# Side-chain swaps in a nanobody against a Brassica protein

The target was a reverse transcriptase zinc-binding domain-containing protein from Brassica.

Target sequence: MATLASLHSNGTWLLPPARSDRQVEVQALLTTIHLTNEDDFYEWEIEGRVHQNYSIGMVYANLRVQGPAVTWCNIVWNKGGIPRHSFLTWLFVLNRCPTRDRIISWGLQTSPLCLFCNTAPESRNHLFFECPYTWNIWSVMALRCGITPERNWSRSLDQLHAMSSRSPKGILTLLCWQGCIYWSWSERNGRLHRNIFRSPESMSRFLDRQIRDRILSFREQNPRAMMQQWLS

Starting nanobody, numbered sequentially along the chain: QVQLVESGGGLVQAGGSLRLSCVVSGSVSSTFPMGWYRQAPGKQRELVAAISSSSFTGYVDSVKGRFTISKDNAKKTVYLQMNSLKPEDTADYFCNLRGYGGSYQEVWGQGTQVTVSS

The two are predicted to dock like this:
């Protein structure tokens, strides 16, 4: 098996063309990590370019070919979503992100503990949202969207799948859910690789601004209903 | 080291009001996030309202418009103002502290009983 080091040279990734869904998944994951000689920040490059040709549509098409039916497609690739948030959310739906439990299962050495709470093993299901740190963020955001959030990963997927992904409430909820996933993962990586920390207050304010900005960018949606719900 | 003490519960007639308080003792940030939960006999504990570190608030549908969560950072106290109380609001009410940073911990209080008679 190739190591991450063997796939990286001079700050760029040495990746072959993707030929299978497994290779597409590995390359998509690597494109979200950028390694430096200092291991300061991860940003992914394919074929030596930061703005690689690797598109969300291409990844989605390859995954659809492999699977007989995609149960969670409507809550990940929803109208009005933010593409990089949707892509990362999809990787977590597939349980393909490098959480510490998965890194250990690959035979690599790392602490097993969640970087937020430092009391439970890090896994997808712990990060979203058994962990008190991420639960605090998600629970408030979900209540602002007008839903009573589930804390368990599988139950949260069922809850979100049962919603209309086209209604203003549904669009808002999925934006918040995916945003919480994306920025929690970003914070986790900042702690792991750069030893920098963002307070929950700063995170909450940042997420609020991002949601407001996204609502206001909608031209054909009903942004007034979404904003009314968000501000109520 | 952090402790939560709820107060303000009691017996009230339907349509009445109560204000629950939760005092946080110990070393916590002045911008602490909190939640209120409730547990009726024989049921699981359920989230009722939450307030973020940035004072954004949220409520479950069954209490929205009737309950208001707020906090006083100087007094390290979180409140739940409960108006237009209904018999189905009868439960033990618990506050829950959710910290922040690298040593994030979840702490629960002992609860305060609210009984709403018809």
């Amino acid at each position: 098996m190739a190591t991450l080091a063997s796939l990286h040279s001079n700050g760029t990734w040495l990746l072959p063309p993707a030929r299978s869904d497994r290779q597409v998944e590995v390359q998509a994951l690597l494109t979200t990590i950028h390694l430096t000689n200092e291991d300061d920040f991860y940003e992914w490059e394919i074929e030596g370019r930061v703005h690689q040709n690797y598109s969300i549509g291409m990844v989605y098409a390859n995954l659809r070919v492999q699977g007989p039916a995609v149960t969670w497609c409507n809550i990940v690739w929803n109208k009005g979503g933010i593409p990089r948030h949707s892509f990362l959310t999809w990787l977590f739906v597939l349980n393909r992100c490098p959480t510490r439990d998965r890194i250990i299962s690959w035979g690599l050495q790392t602490s097993p503990l969640c970087l937020f709470c430092n009391t439970a093993p890090e896994s997808r299901n712990h990060l979203f949202f058994e962990c008190p740190y991420t639960w605090n963020i998600w629970s408030v955001m979900a209540l602002r969207c007008g839903i009573t959030p589930e804390r368990n990963w599988s139950r949260s997927l069922d809850q979100l799948h049962a919603m209309s992904s086209r209604s203003p409430k549904g669009i808002l909820t999925l934006l918040c859910w995916q945003g919480c996933i994306y920025w929690s993962w970003s914070e986790r990586n900042g702690r792991l690789h750069r030893n920098i920390f963002r307070s929950p207050e700063s995170m909450s304010r940042f997420l609020d601004r991002q949601i407001r900005d996204r609502i206001l960018s909608f031209r054909e949606q009903n942004p007034r209903a979404m904003m009314q719900q968000w501000l109520s | 080291q952090v402790q939560l003490v709820e107060s303000g519960g009691g017996l009230v007639q339907a349509g009445g009001s109560l204000r629950l308080s939760c005092v946080v003792s110990g070393s916590v940030s002045s911008t602490f996030p909190m939640g209120w939960y409730r547990q009726a006999p024989g049921k699981q504990r359920e989230l009722v309202a939450a307030i973020s570190s940035s004072s954004f608030t949220g409520y479950v549908d069954s209490v929205k418009g009737r309950f208001t969560i707020s906090k006083d950072n100087a007094k390290k106290t979180v409140y739940l103002q409960m108006n237009s109380l209904k018999p189905e609001d009868t439960a033990d009410y618990f506050c829950n502290l959710r910290g922040y940073g690298g040593s994030y911990q979840e702490v629960w209080g002992q609860g305060t009983q609210v009984t709403v008679s018809s």

All structures and binding effects were computed rather than measured, and experiments might show otherwise.

## R98H

The R98H variant was predicted to bind about as well as the starting design. In CDR3, arginine had rested against target N136 and hydrogen-bonded to target S139; histidine kept only the N136 contact. Binder T31 and S54 also lost contacts with target E201, apparently at little net cost. Arginine was retained.

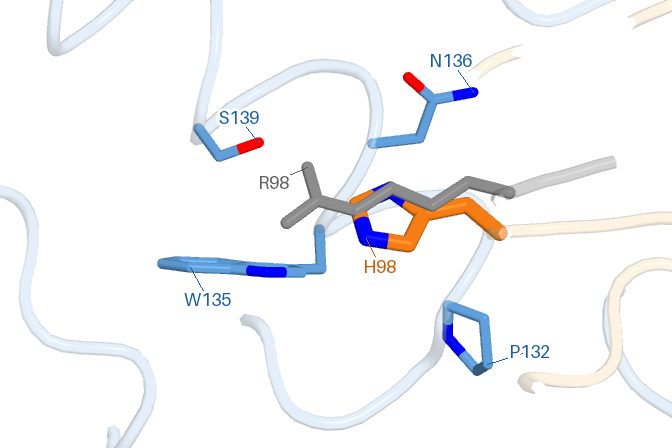
R98H beside target P132, W135, N136 and S139, with the old side chain gray, the new one orange and target residues blue. Only one of the repeated predictions is pictured each time, with dashes for its possible hydrogen bonds; the text goes by what most predictions agree on, which may be fewer bonds.

## G58M

Modelling of G58M indicated severely impaired binding. This CDR2 glycine had only grazed target L143, and with methionine the nanobody could not be placed reliably. There was probably no room for a long side chain against the target helix.

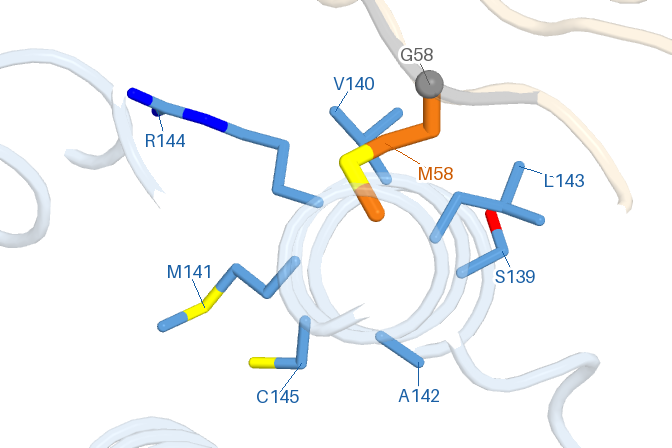
G58M laid onto the earlier pose, beside target S139 through C145.

## S54D

Taken on its own, S54D appeared to strongly disfavor predicted binding. The CDR2 serine had hydrogen-bonded to the backbone of target E201 and leaned on target R205. Aspartate yielded no dependable complex, perhaps because it removed a hydroxyl donor and brought negative charge close to the glutamate.

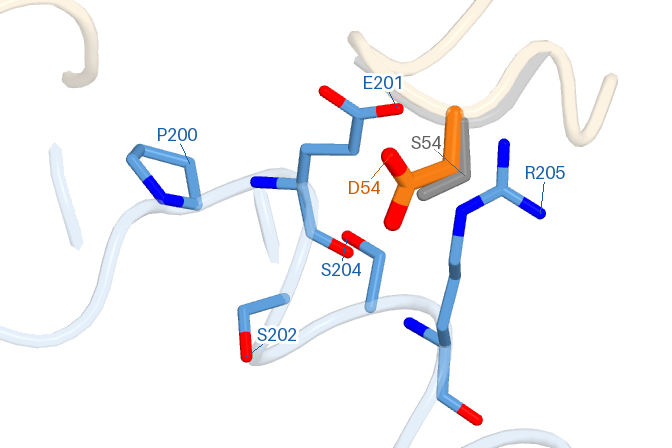
S54D laid onto the earlier pose, near target E201, S204 and R205.

## F56R

For F56R, predicted affinity was sharply down. The CDR2 phenylalanine had lain against target R144, S204 and D208, whereas the arginine variant found no convincing fit. Although arginine could in principle pair with D208, losing the ring and adding a positive charge beside R144 plausibly mattered more.

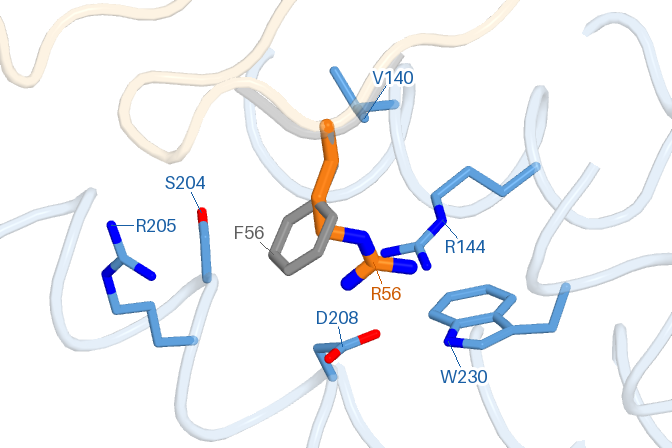
F56R laid onto the earlier pose, among target R144, S204, D208 and W230.

## A50W

Carrying A50W, the binder was expected to bind far worse than the working design. Alanine, in CDR2, had just reached target V140 and L143. Tryptophan left the binding mode unresolved, suggesting that this hydrophobic spot was too cramped for an indole ring.

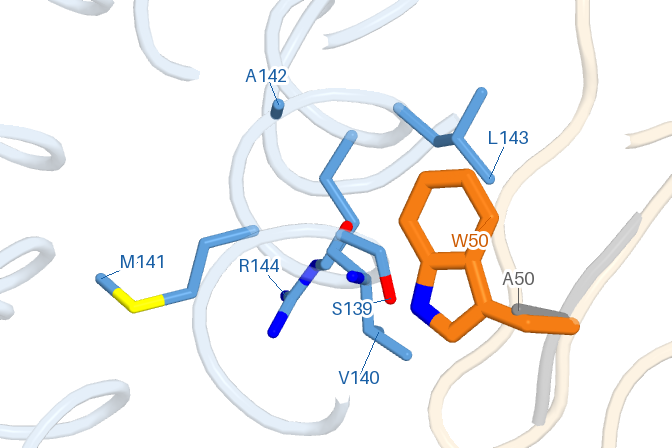
A50W laid onto the earlier pose, beside target S139 through R144.

## R98N

Introducing R98N greatly increased predicted affinity. The CDR3 residue gave up its contact with target N136 and its hydrogen bond to target S139, settling against target P132 instead. A compact, neutral side chain may have suited the site better than arginine or the histidine ring, although the contacts alone did not explain so large a gain. This variant became the working design.

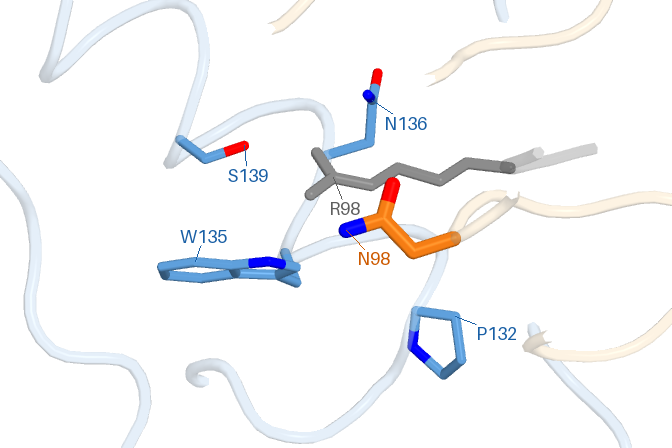
R98N with target P132, W135, N136 and S139.

## I51L

The I51L variant and the working design were predicted to bind about equally. Either isomer at this CDR2 position only brushed target N136 and V140. Binder F56 gained contacts with target V140, M141 and W230, while binder S53 lost target P200. The exchange brought no clear benefit, and isoleucine stayed.

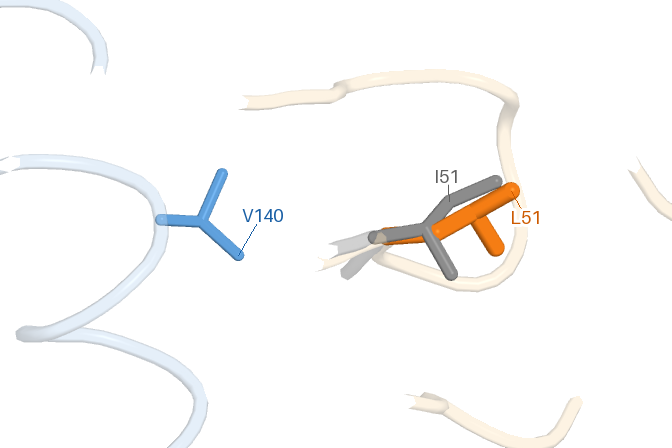
I51L with target V140.

## Y100R

For Y100R, the model returned impaired binding. The CDR3 tyrosine had skimmed target F116 and Y133, while arginine made no lasting contact. Even glancing contact between aromatic rings may have been useful, though the structural evidence was thin.

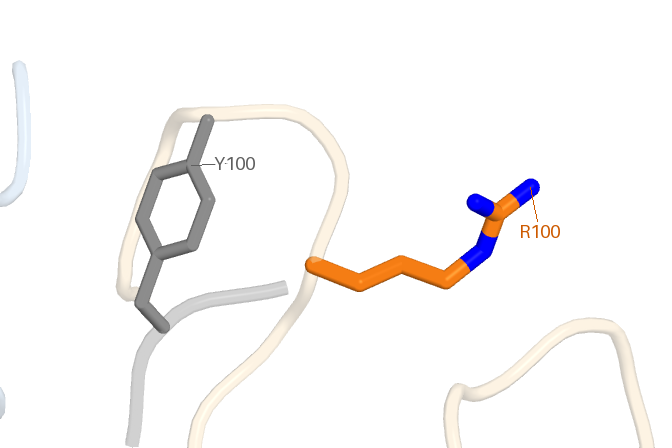
Y100R, with the old binder laid onto the new pose.

## M34V and N98L

Taken together, M34V and N98L appeared to favor binding in the model. In CDR1, methionine had lightly touched target N136, and valine had no steady partner. In CDR3, residue 98 left target P132 for target W135, forming a backbone hydrogen bond and packing against it, a reasonable match for nonpolar leucine.

The nanobody shifted: its T31 backbone bonded to target N136, and its F32 met target W135 and R151. Binder Y37 lost its hydrogen bond to W135, and binder S53 left target P200 and E201. Both swaps entered the working design, and neither could be credited separately.

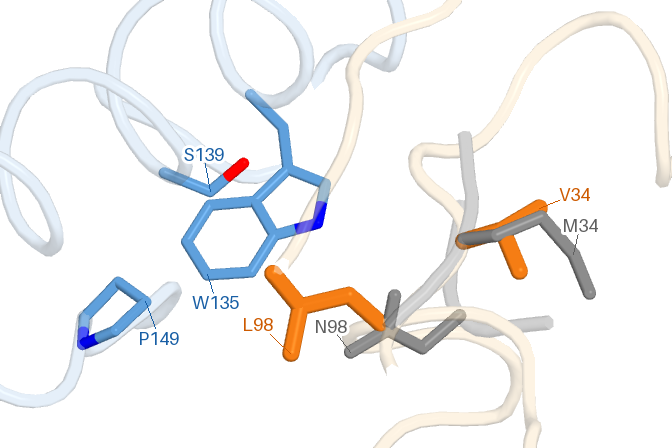
M34V and N98L near target W135, S139 and P149, with the old binder laid onto the new pose.

## S52Y

With S52Y, computed affinity fell steeply. The CDR2 serine had sat against target N136 and V140, and the tyrosine variant had no trustworthy placement. A long, rigid ring probably exceeded the space beside the helix.

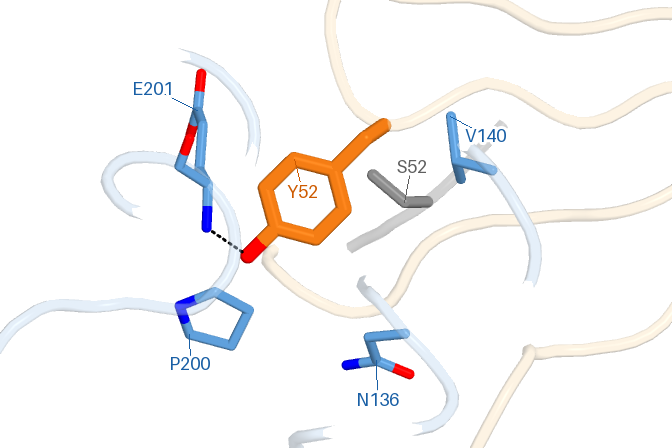
S52Y with target N136, V140, P200 and E201.

## F32T

The binder carrying F32T was predicted to bind much worse than the working design. The CDR1 phenylalanine had contacted target P132, W135 and R151; threonine held none of them, presumably lacking the ring's reach and flat surface.

In the altered pose, binder S52 and S53 lost interactions with target N136. A new hydrogen bond from S53 to target E201 and a salt bridge from binder D61 to target K169 evidently did not compensate.

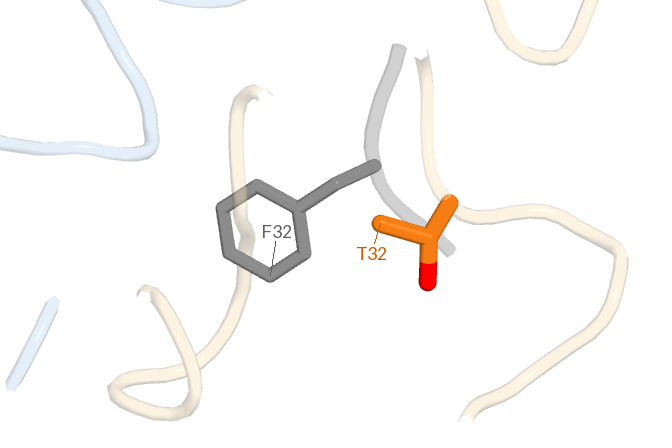
F32T, with the old binder laid onto the new pose.

## T31S

Introducing T31S left predicted affinity essentially unchanged. This CDR1 residue bonded to target N136 through its backbone both before and after, which probably made threonine's methyl group dispensable. Binder K64 lost a hydrogen bond to the backbone of target R144, and the swap was not adopted.

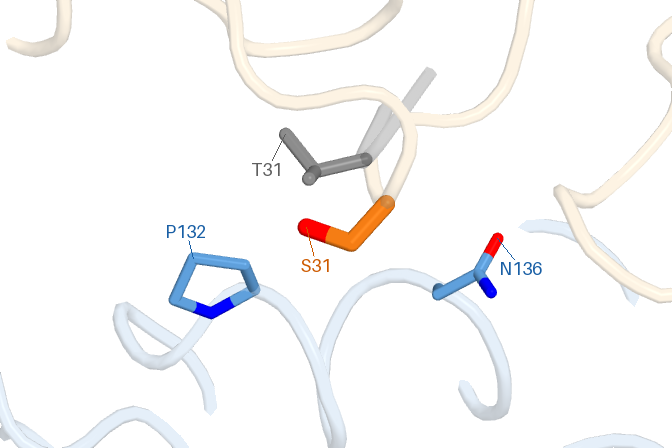
T31S with target P132 and N136.

## S52A and Y100V

The variant combining S52A and Y100V bound far more weakly than the working design in the prediction. Alanine scarcely reached target N136 and V140, where serine had packed, and valine lost tyrosine's faint contact with target R151.

The nanobody moved, breaking the bond from its T31 to target N136 and pulling its F32 off target W135 and R151. Binder S53 and D61 gained contacts with target E201 and K169, respectively. Either swap, or both, could have caused the decline.

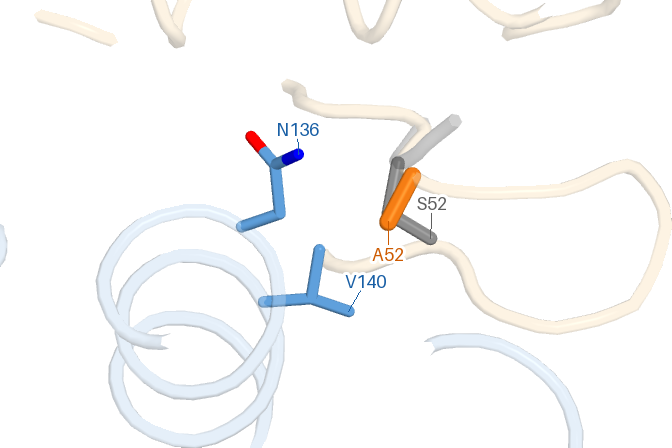
S52A with target N136 and V140.

## G58W

Modelling of G58W pointed to greatly impaired binding. Glycine had lain just within reach of target V140, L143 and R144, and tryptophan gave no reliable complex. As with methionine, the likely cause was bulk where CDR2 ran close to the helix.

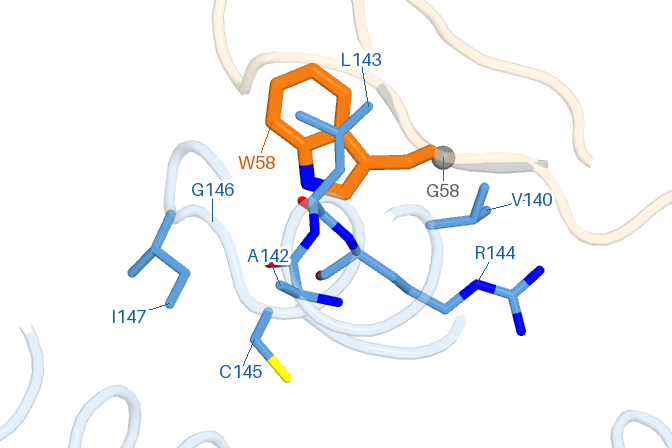
G58W laid onto the earlier pose, near target V140, L143, R144 and G146.

## A50V and S53L

As a pair, A50V and S53L appeared to weigh heavily against predicted binding. No credible arrangement emerged for this CDR2 variant. Valine may have crowded target V140 and L143, which alanine had only grazed. Leucine, meanwhile, lacked the hydroxyl of a serine that had bonded to target N136 through both side chain and backbone. The two effects could not be separated.

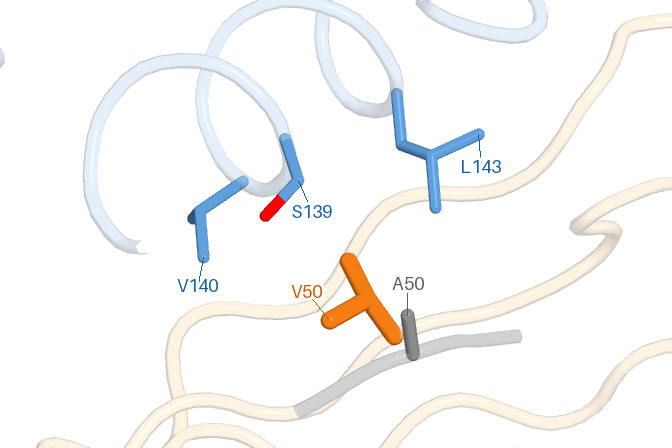
A50V with target S139, V140 and L143.

## F32Y and P33E

For F32Y with P33E, expected affinity dropped markedly, and the binding geometry became uncertain. In CDR1, phenylalanine had covered target P132, W135 and R151, and proline had rested on target W135 and N136. An added hydroxyl, a new charge or the loss of proline's rigidity could each have disturbed this patch.

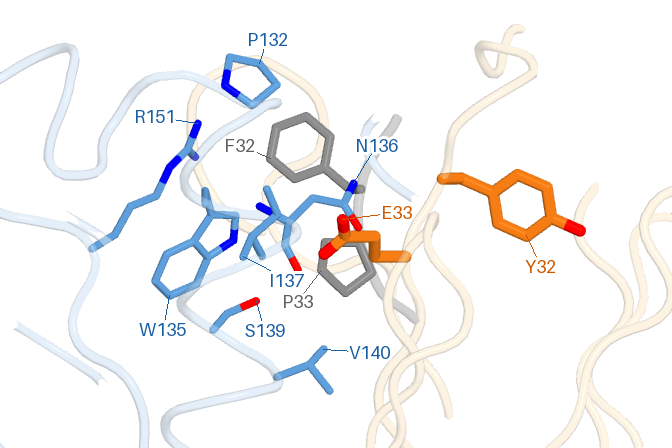
F32Y and P33E laid onto the earlier pose, near target P132, W135, N136 and R151.

## S52I

Carrying S52I, the binder was predicted to bind better than the working design. Isoleucine kept serine's contacts with target N136 and V140 and added target I137, P200 and E201. It seemed to fill a space between two helical segments that tyrosine had overfilled and that alanine was too short to span.

The pose shifted, and binder T31 lost its bond to target N136 while binder F32 left target W135 and R151. In return, binder L98 and the backbone of binder G99 engaged N136, and framework K64 bonded to the backbone of target L143. The swap was kept.

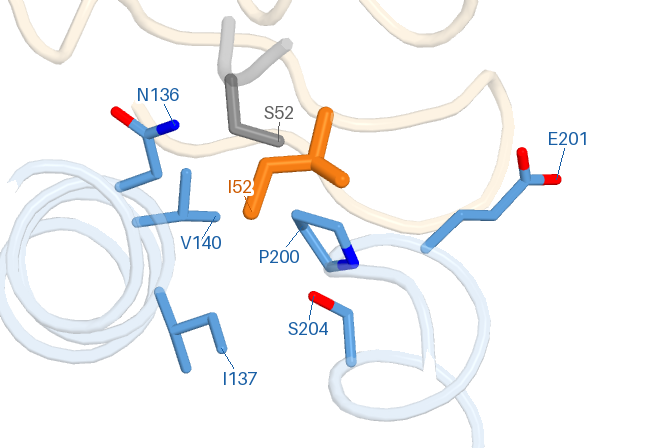
S52I among target N136, I137, V140, P200 and E201.

## M34V, S52I and N98L together

The best design carried M34V, S52I and N98L. It was predicted to bind far better than the starting nanobody, and its interface was modelled with confidence.

Final sequence: QVQLVESGGGLVQAGGSLRLSCVVSGSVSSTFPVGWYRQAPGKQRELVAAIISSSFTGYVDSVKGRFTISKDNAKKTVYLQMNSLKPEDTADYFCNLLGYGGSYQEVWGQGTQVTVSS

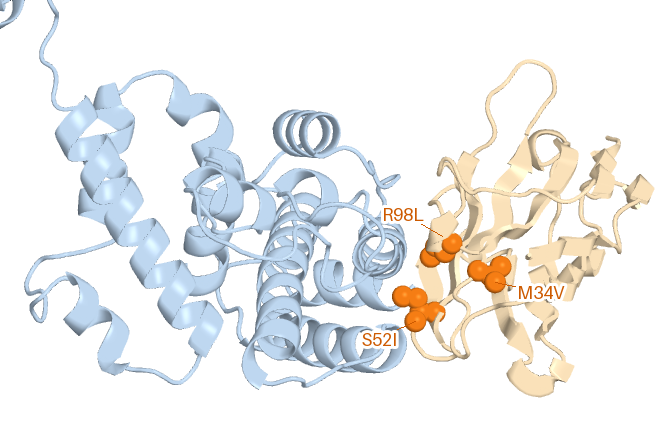
The whole complex, with the target pale blue, the binder pale orange and the M34V, S52I and N98L side chains as orange spheres.

The predictions favored a binder that lay along the target helix from W135 to R144, with CDR2 reaching across to target P200 through D208. Binder position 52 did best with a medium-sized, branched hydrophobic residue. Position 56 favored phenylalanine over arginine, with the ring lodged among target V140, M141, R144, S204, D208 and W230. Position 98 favored a compact, uncharged side chain: asparagine, or leucine when accompanied by V34.

Around this core, binder P33, L47 and S53 rested on target N136, L143 and E201, respectively. The binder's backbone supplied hydrogen bonds from T57 to target R144, and from L98, G99 and G101 to the target's W135, N136 and R151 patch.

The predictions also favored keeping binder A50 and G58 small, and retaining S54, F32 and Y100, although the last two were tested only in earlier poses. They argued against bulk at binder positions 50 and 58, tyrosine at 52, aspartate at 54, and arginine at 56 or 100.